The target is an LpdD-like chaperone-like domain-containing protein from Alphaproteobacteria, possibly just one domain of it.

Target sequence: MKPNMPPENTPAILPRTYVRADDEGYTVEAEAVCIGNDVLIFIWGGERPHIGAVAAAQPRPSLADANARGATASVLTYLGHKEDEVVKQVSETIAAALDRNVVVTAGIHWDNLDKKAIETIRVRVSKLTQTLIDKLRKQGIGT

Starting nanobody, numbered sequentially along the chain: DVQLVESGGGLVQPGGSLRLSCAASESISSLGFMAWYRQGPGEQRELVAVISSSGVTDYADSVKGRFTISRDNAKNMVYLLMSNLRPEDTAVYYCNRIAGEPWGQGTQVTVSS

Co-folded model of the target and the binder:
Amino acid sequence: MKPNMPPENTPAILPRTYVRADDEGYTVEAEAVCIGNDVLIFIWGGERPHIGAVAAAQPRPSLADANARGATASVLTYLGHKEDEVVKQVSETIAAALDRNVVVTAGIHWDNLDKKAIETIRVRVSKLTQTLIDKLRKQGIGT
Amino acid sequence: DVQLVESGGGLVQPGGSLRLSCAASESISSLGFMAWYRQGPGEQRELVAVISSSGVTDYADSVKGRFTISRDNAKNMVYLLMSNLRPEDTAVYYCNRIAGEPWGQGTQVTVSS
């Protein structure tokens, strides 16, 4: 009797999803790797891509809305880096949206950013976040 | 829950214009980033435009230069001005926060000759 699904010894390549958000000047990119039910995400941009901060977020019921899902992040920031707010916001947003444990790293650097440029980058990251959620859902990941 | 009511959709010829409106049940100043999405026939919902609380915007590549998102925090409204409409813009349009729930009913935009 032959098996319904023969075993495969092919090395696995974890599923990857790439997104970018650009406009003239401030391109931000991300890649998500699915590791079982968990999602690892790295965000980068600018002249010197790096890792400035990392957040690990877990979904939870929303404290403010019984019909909604929130998330809680733990954040680590390397000395001299400011990506802590970005990784917190993105990780909590994605973990809540997908109902998955999520790890996010970010390293975004341009010299001499003014307040408007910082806000432009924040808008770019919000667009990137929604695009990533949509792509992952299309692939059957999350709710 | 935030309730969102979209309006302003309709039937329009190619090259035409429409202005969509979104009324929110909570202050949009406190909601942060607001966005417009659309869902075409047989397609998944996709992001069209996003606007920060201070009015900084970004757009999907497919609508850049043709669509303009705006917000009026005093009136608690978000708008989408659509110009030079194409048949490919036919969809139900929704407003929401980034990764927001729940969704409103949306407003149908149909672009046909």

Everything said here about structure and binding comes from computed predictions, not measurements.

Q: The first mutant swaps the nanobody's phenylalanine 33 to histidine, serine 52 to valine and serine 54 to arginine. Phe33 rests against the target's Arg122, Val123 and Ser126; Ser52 hydrogen-bonds to its Glu119, which Ser54 grazes. Is this a gain or a loss for binding?

A: Seemingly a large loss, with no reliable docking predicted. Valine cannot supply serine's hydrogen bond, which may contribute. The starting design remains our template.

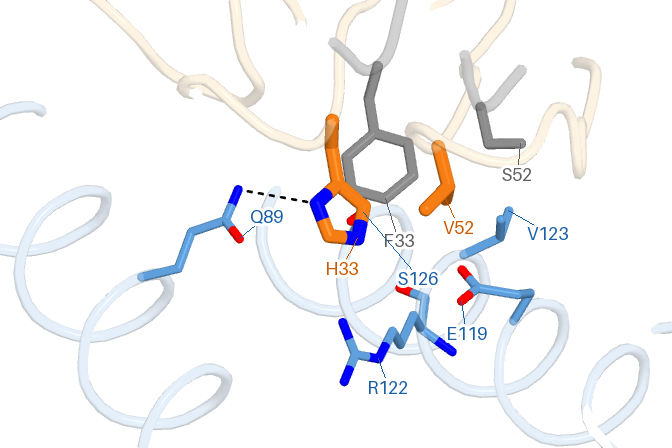
Phenylalanine 33 to histidine and serine 52 to valine near target Glu119 and Arg122, with old side chains gray, new ones orange and target residues blue. The close-ups each come from a single predicted structure, whose polar contacts are dashed; only those that persist from model to model count as bonds in the text.

Q: Phe33 and Val56 both lean on the target's Val123. Does changing phenylalanine 33 to tyrosine and valine 56 to leucine improve binding, or is it a liability?

A: It's a serious predicted liability, leaving no dependable pose. Both swaps add bulk, perhaps too much against this helix.

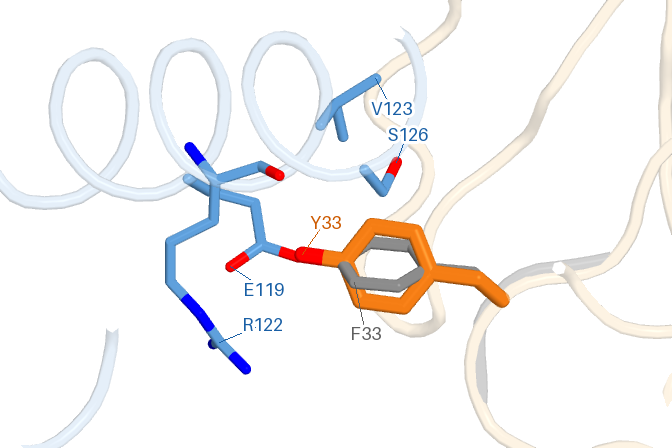
Phenylalanine 33 to tyrosine, overlaid on the template's pose, beside target Arg122 and Val123.

Q: Ser54 brushes the target's Glu119, while Asp58 forms salt bridges with its Arg124 and Lys127, near the like-charged Asp23. Should we prioritize serine 54 to asparagine with aspartate 58 to asparagine?

A: No; predicted binding falls sharply and the placement becomes uncertain. Asn58 keeps aspartate's shape without its charge, so the salt bridges may matter more than the nearby repulsion.

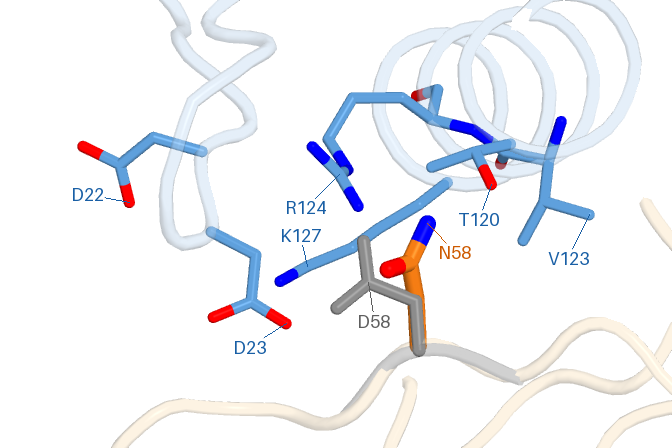
Aspartate 58 to asparagine, overlaid on the template's pose, near target Arg124 and Lys127.

Q: Val56 covers the target's Glu119, Thr120 and Val123, Asp58 holds its salt bridges, and Ile98 meets target Ser126 and Gln130. Could you say whether valine 56 to isoleucine, aspartate 58 to tyrosine and isoleucine 98 to leucine are favourable together?

A: No, strongly unfavourable in the model, with no convincing complex. Losing the acid is a plausible cause, though no swap is isolated.

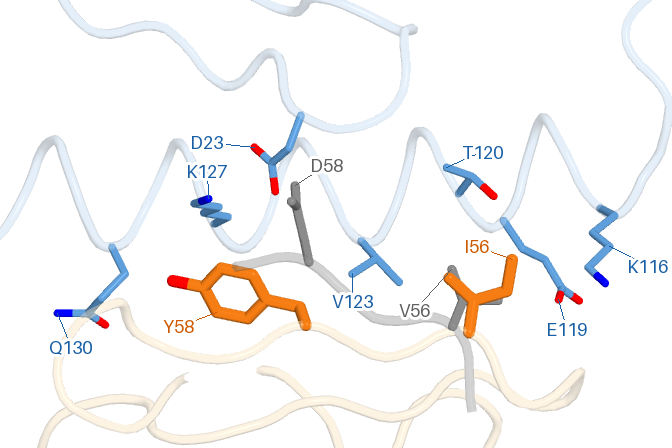
Aspartate 58 to tyrosine and valine 56 to isoleucine near target Val123 and Lys127.

Q: Val56 packs against the target's Val123, which Thr57 only skims. In your view, do valine 56 to serine and threonine 57 to valine bring a gain or a loss?

A: Seemingly a heavy loss; the predicted pose is unreliable. A small, polar serine probably covers that hydrophobic spot poorly.

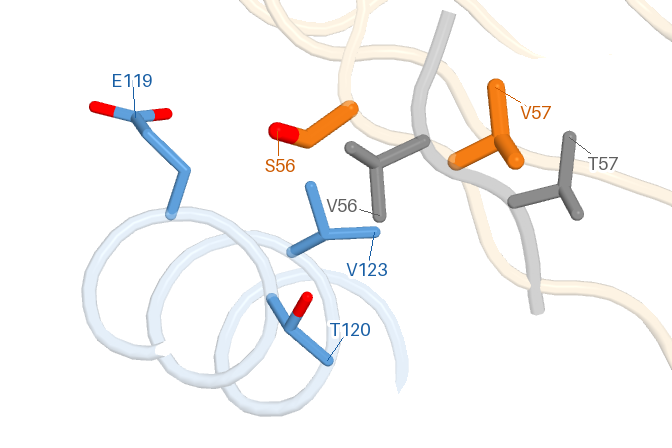
Valine 56 to serine and threonine 57 to valine beside target Glu119, Thr120 and Val123.

Q: Ser52 and Ser54 face the target's Glu119, and Asp58 its Arg124 and Lys127. Do serine 52 to phenylalanine, serine 54 to arginine and aspartate 58 to histidine help or hinder?

A: They hinder predicted binding badly, and no trustworthy pose emerges. Giving up both a hydrogen-bonding hydroxyl and the salt bridges may explain it.

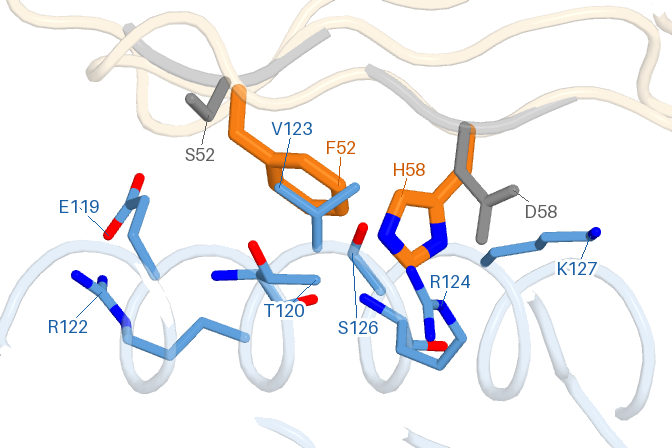
Aspartate 58 to histidine and serine 52 to phenylalanine, overlaid on the template's pose, near target Glu119 and Lys127.

Q: In the nanobody's CDR1 loop, residues 28 to 30 make no lasting target contact. Is a mutant with isoleucine 28 to leucine, serine 29 to methionine and serine 30 to lysine worth prioritizing?

A: Yes; predicted binding rises, and this becomes the template. The new residues make no lasting contact either. The nanobody's Asp1 no longer sits near the target's like-charged Asp65, but the contacts offer no clear explanation.

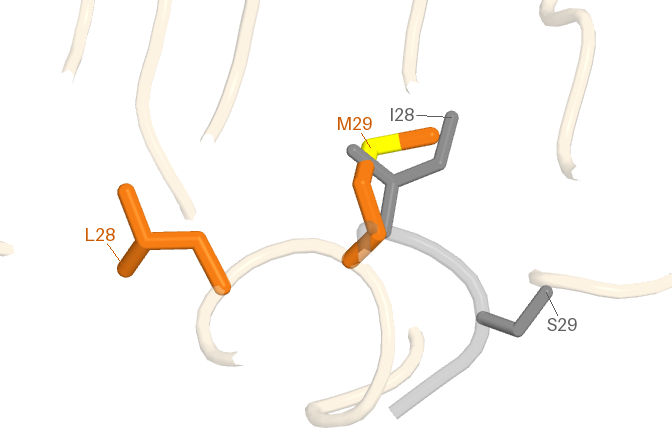
Isoleucine 28 to leucine and serine 29 to methionine, with the old binder overlaid on the new pose and no target residue close enough to draw.

Q: Ser52 bonds to the target's Glu119, Val56 lies on its helix, and Glu101 in CDR3 now just grazes its Arg137. Are serine 52 to tyrosine, valine 56 to proline and glutamate 101 to glutamine favourable?

A: No, the prediction is very unfavourable, with no settled docking. A bulky ring and a rigid proline could both distort the nanobody's CDR2 loop.

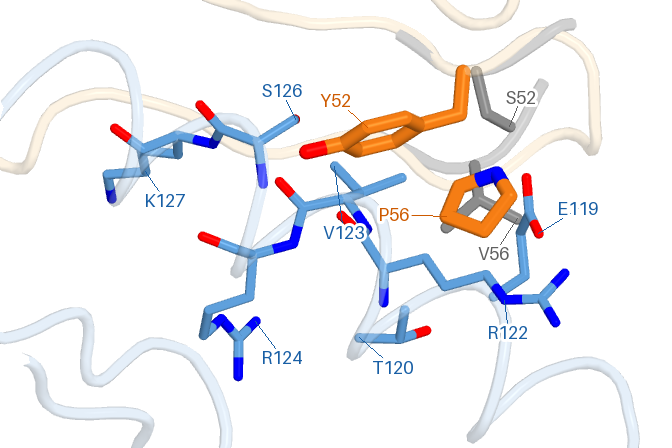
Serine 52 to tyrosine and valine 56 to proline, overlaid on the template's pose, near target Glu119 and Val123.

Q: Val50 touches the target's Val123, Ser54 skims its Glu119, and Asp58 pairs with its Arg124 and Lys127. Gain or loss for valine 50 to phenylalanine, serine 54 to asparagine and aspartate 58 to serine?

A: Seemingly a steep loss, without a credible predicted pose. Crowding at 50 or the missing charge at 58 could be responsible.

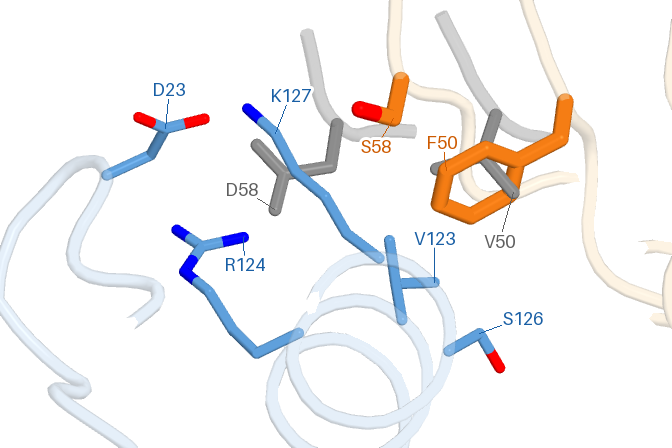
Aspartate 58 to serine and valine 50 to phenylalanine near target Val123 and Lys127.

Q: Phe33 covers the target's Arg122, Val123 and Ser126, and Val56 its Glu119, Thr120 and Val123. Do phenylalanine 33 to leucine and valine 56 to isoleucine improve binding, or are they a liability?

A: They improve predicted binding, giving a new template. Leu33 touches only Arg122, while Ile56 keeps valine's partners and also reaches Lys116. The nanobody shifts: its Tyr37 releases the target's Gln130, which now hydrogen-bonds to the backbone of its Leu47. Less bulk at 33 and more reach at 56 may seat it better. Ile56 also appeared in a losing mutant, so the credit stays with the pair.

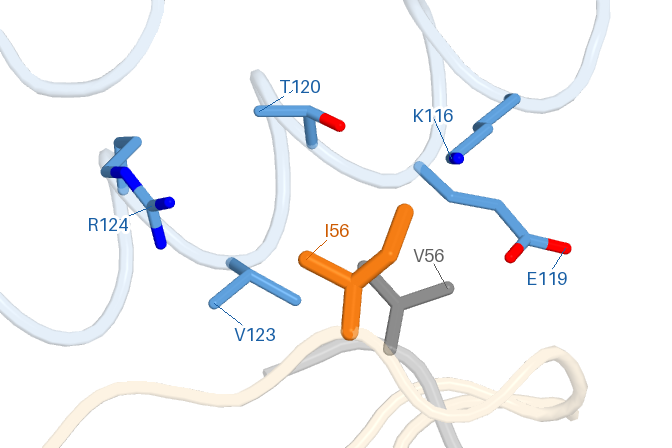
Valine 56 to isoleucine beside target Lys116, Glu119, Thr120 and Val123.

Q: Leu33 meets the target's Arg122, Asp58 keeps its salt bridges, and Glu101 now pairs with target Arg60. Should we put leucine 33 to tryptophan, aspartate 58 to glycine and glutamate 101 to arginine high on our list?

A: No; expected binding plunges and no firm pose remains. Both acids are gone, and Arg101 would probably repel Arg60.

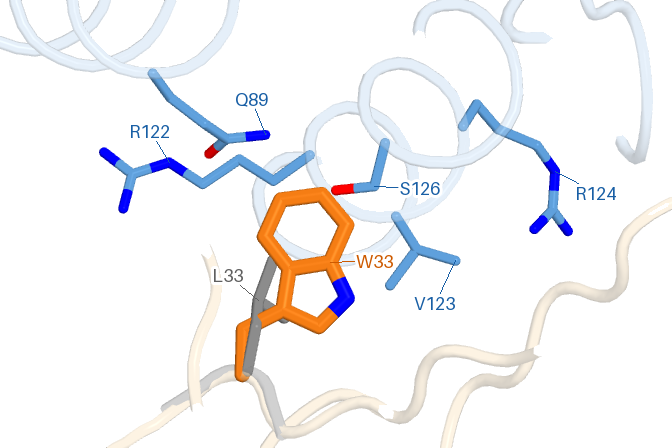
Leucine 33 to tryptophan, overlaid on the template's pose, near target Arg122 and Ser126.

Q: Asp58 pairs with the target's Arg124 and Lys127, and Glu101 with its Arg60. Would you call aspartate 58 to glutamine with glutamate 101 to phenylalanine favourable?

A: No, it is predicted to be unfavourable, though it still docks. Gln58 hydrogen-bonds to target Asp23 and Arg124, and Phe101 lies against target Arg60 and residues 68 to 70. These contacts apparently cannot repay the lost salt bridges and the lost bond from the nanobody's Tyr59 backbone to Lys127.

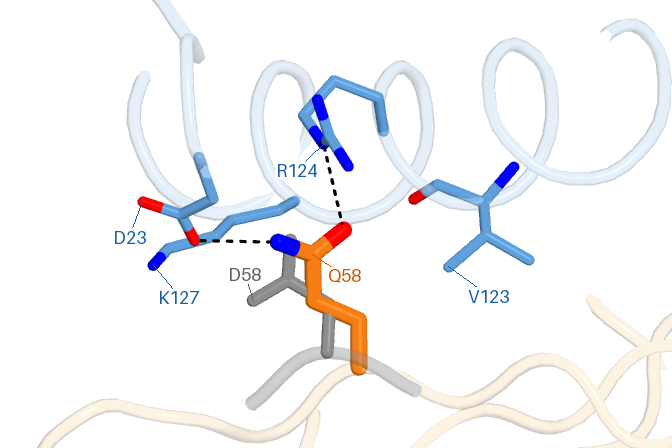
Aspartate 58 to glutamine among target Asp23, Arg124 and Lys127.

Q: Val50 now rests on the target's Ser126, Ser53 hydrogen-bonds to its Glu119, and Asp58 bridges to its Arg124 and Lys127. Do we gain or lose with valine 50 to serine, serine 53 to tyrosine and aspartate 58 to glutamine?

A: Seemingly we lose a great deal; the model finds no secure placement. Gln58 allowed docking before, so the swaps at 50 and 53 probably add damage.

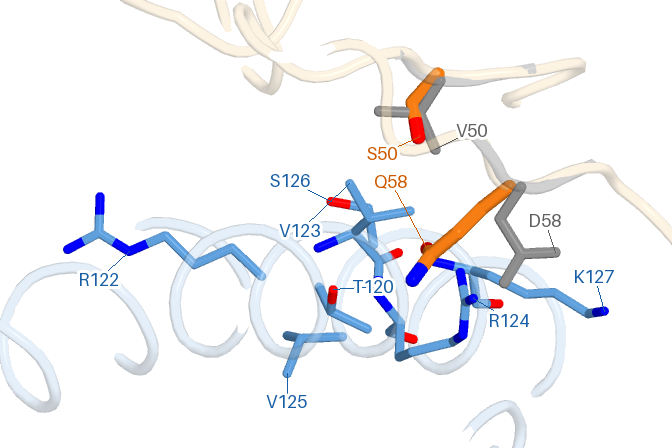
Aspartate 58 to glutamine and valine 50 to serine, overlaid on the template's pose, near target Ser126 and Lys127.

Q: Ile56 spans the target helix from Lys116 to Val123, while Asp58 and Glu101 both form salt bridges. Are isoleucine 56 to tryptophan, aspartate 58 to glutamate and glutamate 101 to glutamine an improvement or a liability?

A: A major predicted liability, with the pose left in doubt. Keeping the charge at 58 is not enough here; the larger side chains may simply fit badly.

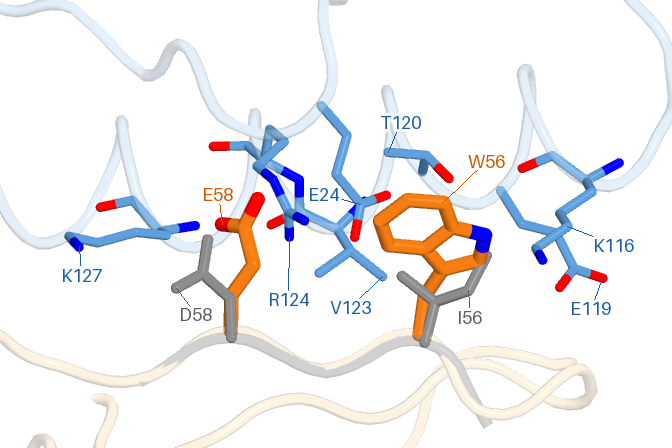
Isoleucine 56 to tryptophan and aspartate 58 to glutamate, overlaid on the template's pose, near target Val123 and Arg124.

Q: Ser52 bonds to the target's Glu119, Ile56 packs alongside, and Ile98 now touches target Gln89. Do serine 52 to tyrosine, isoleucine 56 to histidine and isoleucine 98 to threonine deserve priority?

A: No; computed binding drops steeply, with no believable docking. Two aliphatic side chains turn polar, and tyrosine may crowd Glu119.

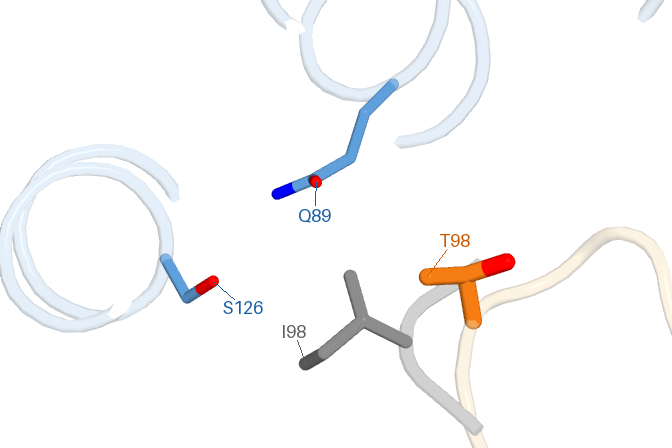
Isoleucine 98 to threonine, overlaid on the template's pose, near target Gln89 and Ser126.

Q: Ser54 now hydrogen-bonds to the target's Glu119 through both backbone and side chain, and Tyr59's backbone bonds to its Lys127. Is serine 54 to proline with tyrosine 59 to isoleucine a favourable change?

A: No, highly unfavourable as modelled. The pose shifts, Pro54 merely rests against Glu119, and Ile59 makes no stable contact. Proline has neither a backbone NH nor a hydroxyl to donate, which likely contributes.

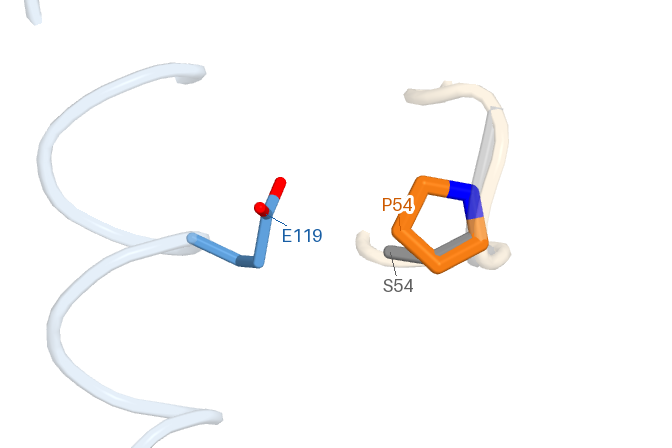
Serine 54 to proline beside target Glu119, with the old binder overlaid on the new pose.

The best design carries Leu28, Met29, Lys30, Leu33 and Ile56. It is predicted to bind far better than the start, with moderate confidence in its interface.

Final sequence: DVQLVESGGGLVQPGGSLRLSCAASESLMKLGLMAWYRQGPGEQRELVAVISSSGITDYADSVKGRFTISRDNAKNMVYLLMSNLRPEDTAVYYCNRIAGEPWGQGTQVTVSS

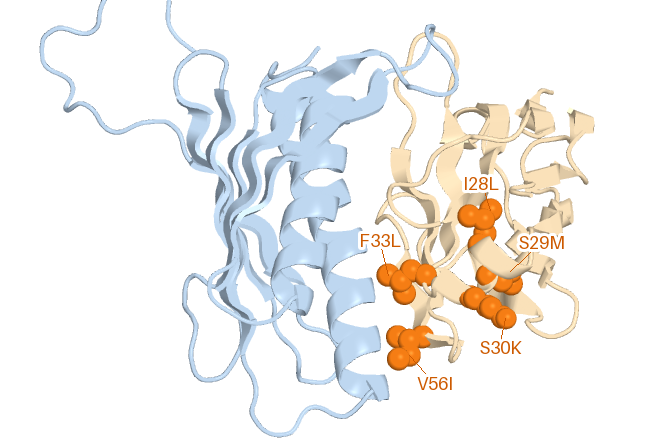
The final complex, with the target pale blue, the nanobody pale orange and changed side chains as orange spheres.

What does this target want? The predictions favour a CDR2 fitted closely to the target helix running through Lys116 to Gln130. Small hydrogen-bond donors, the nanobody's serines 52 to 54, suit the target's Glu119. Moderate aliphatic side chains suit nanobody positions 33, 50 and 56, where leucine, valine and isoleucine cover that helix. Acids suit the target's basic residues: Asp58 for Arg124 and Lys127, Asp61 for Lys127, and Glu101 for Arg60.

The predictions argue against large rings or proline at the CDR2 contact positions, against making 56 polar, and against replacing Asp58, since every mutant that does so fares worse. Because the swaps always come in groups, each of these preferences remains an inference.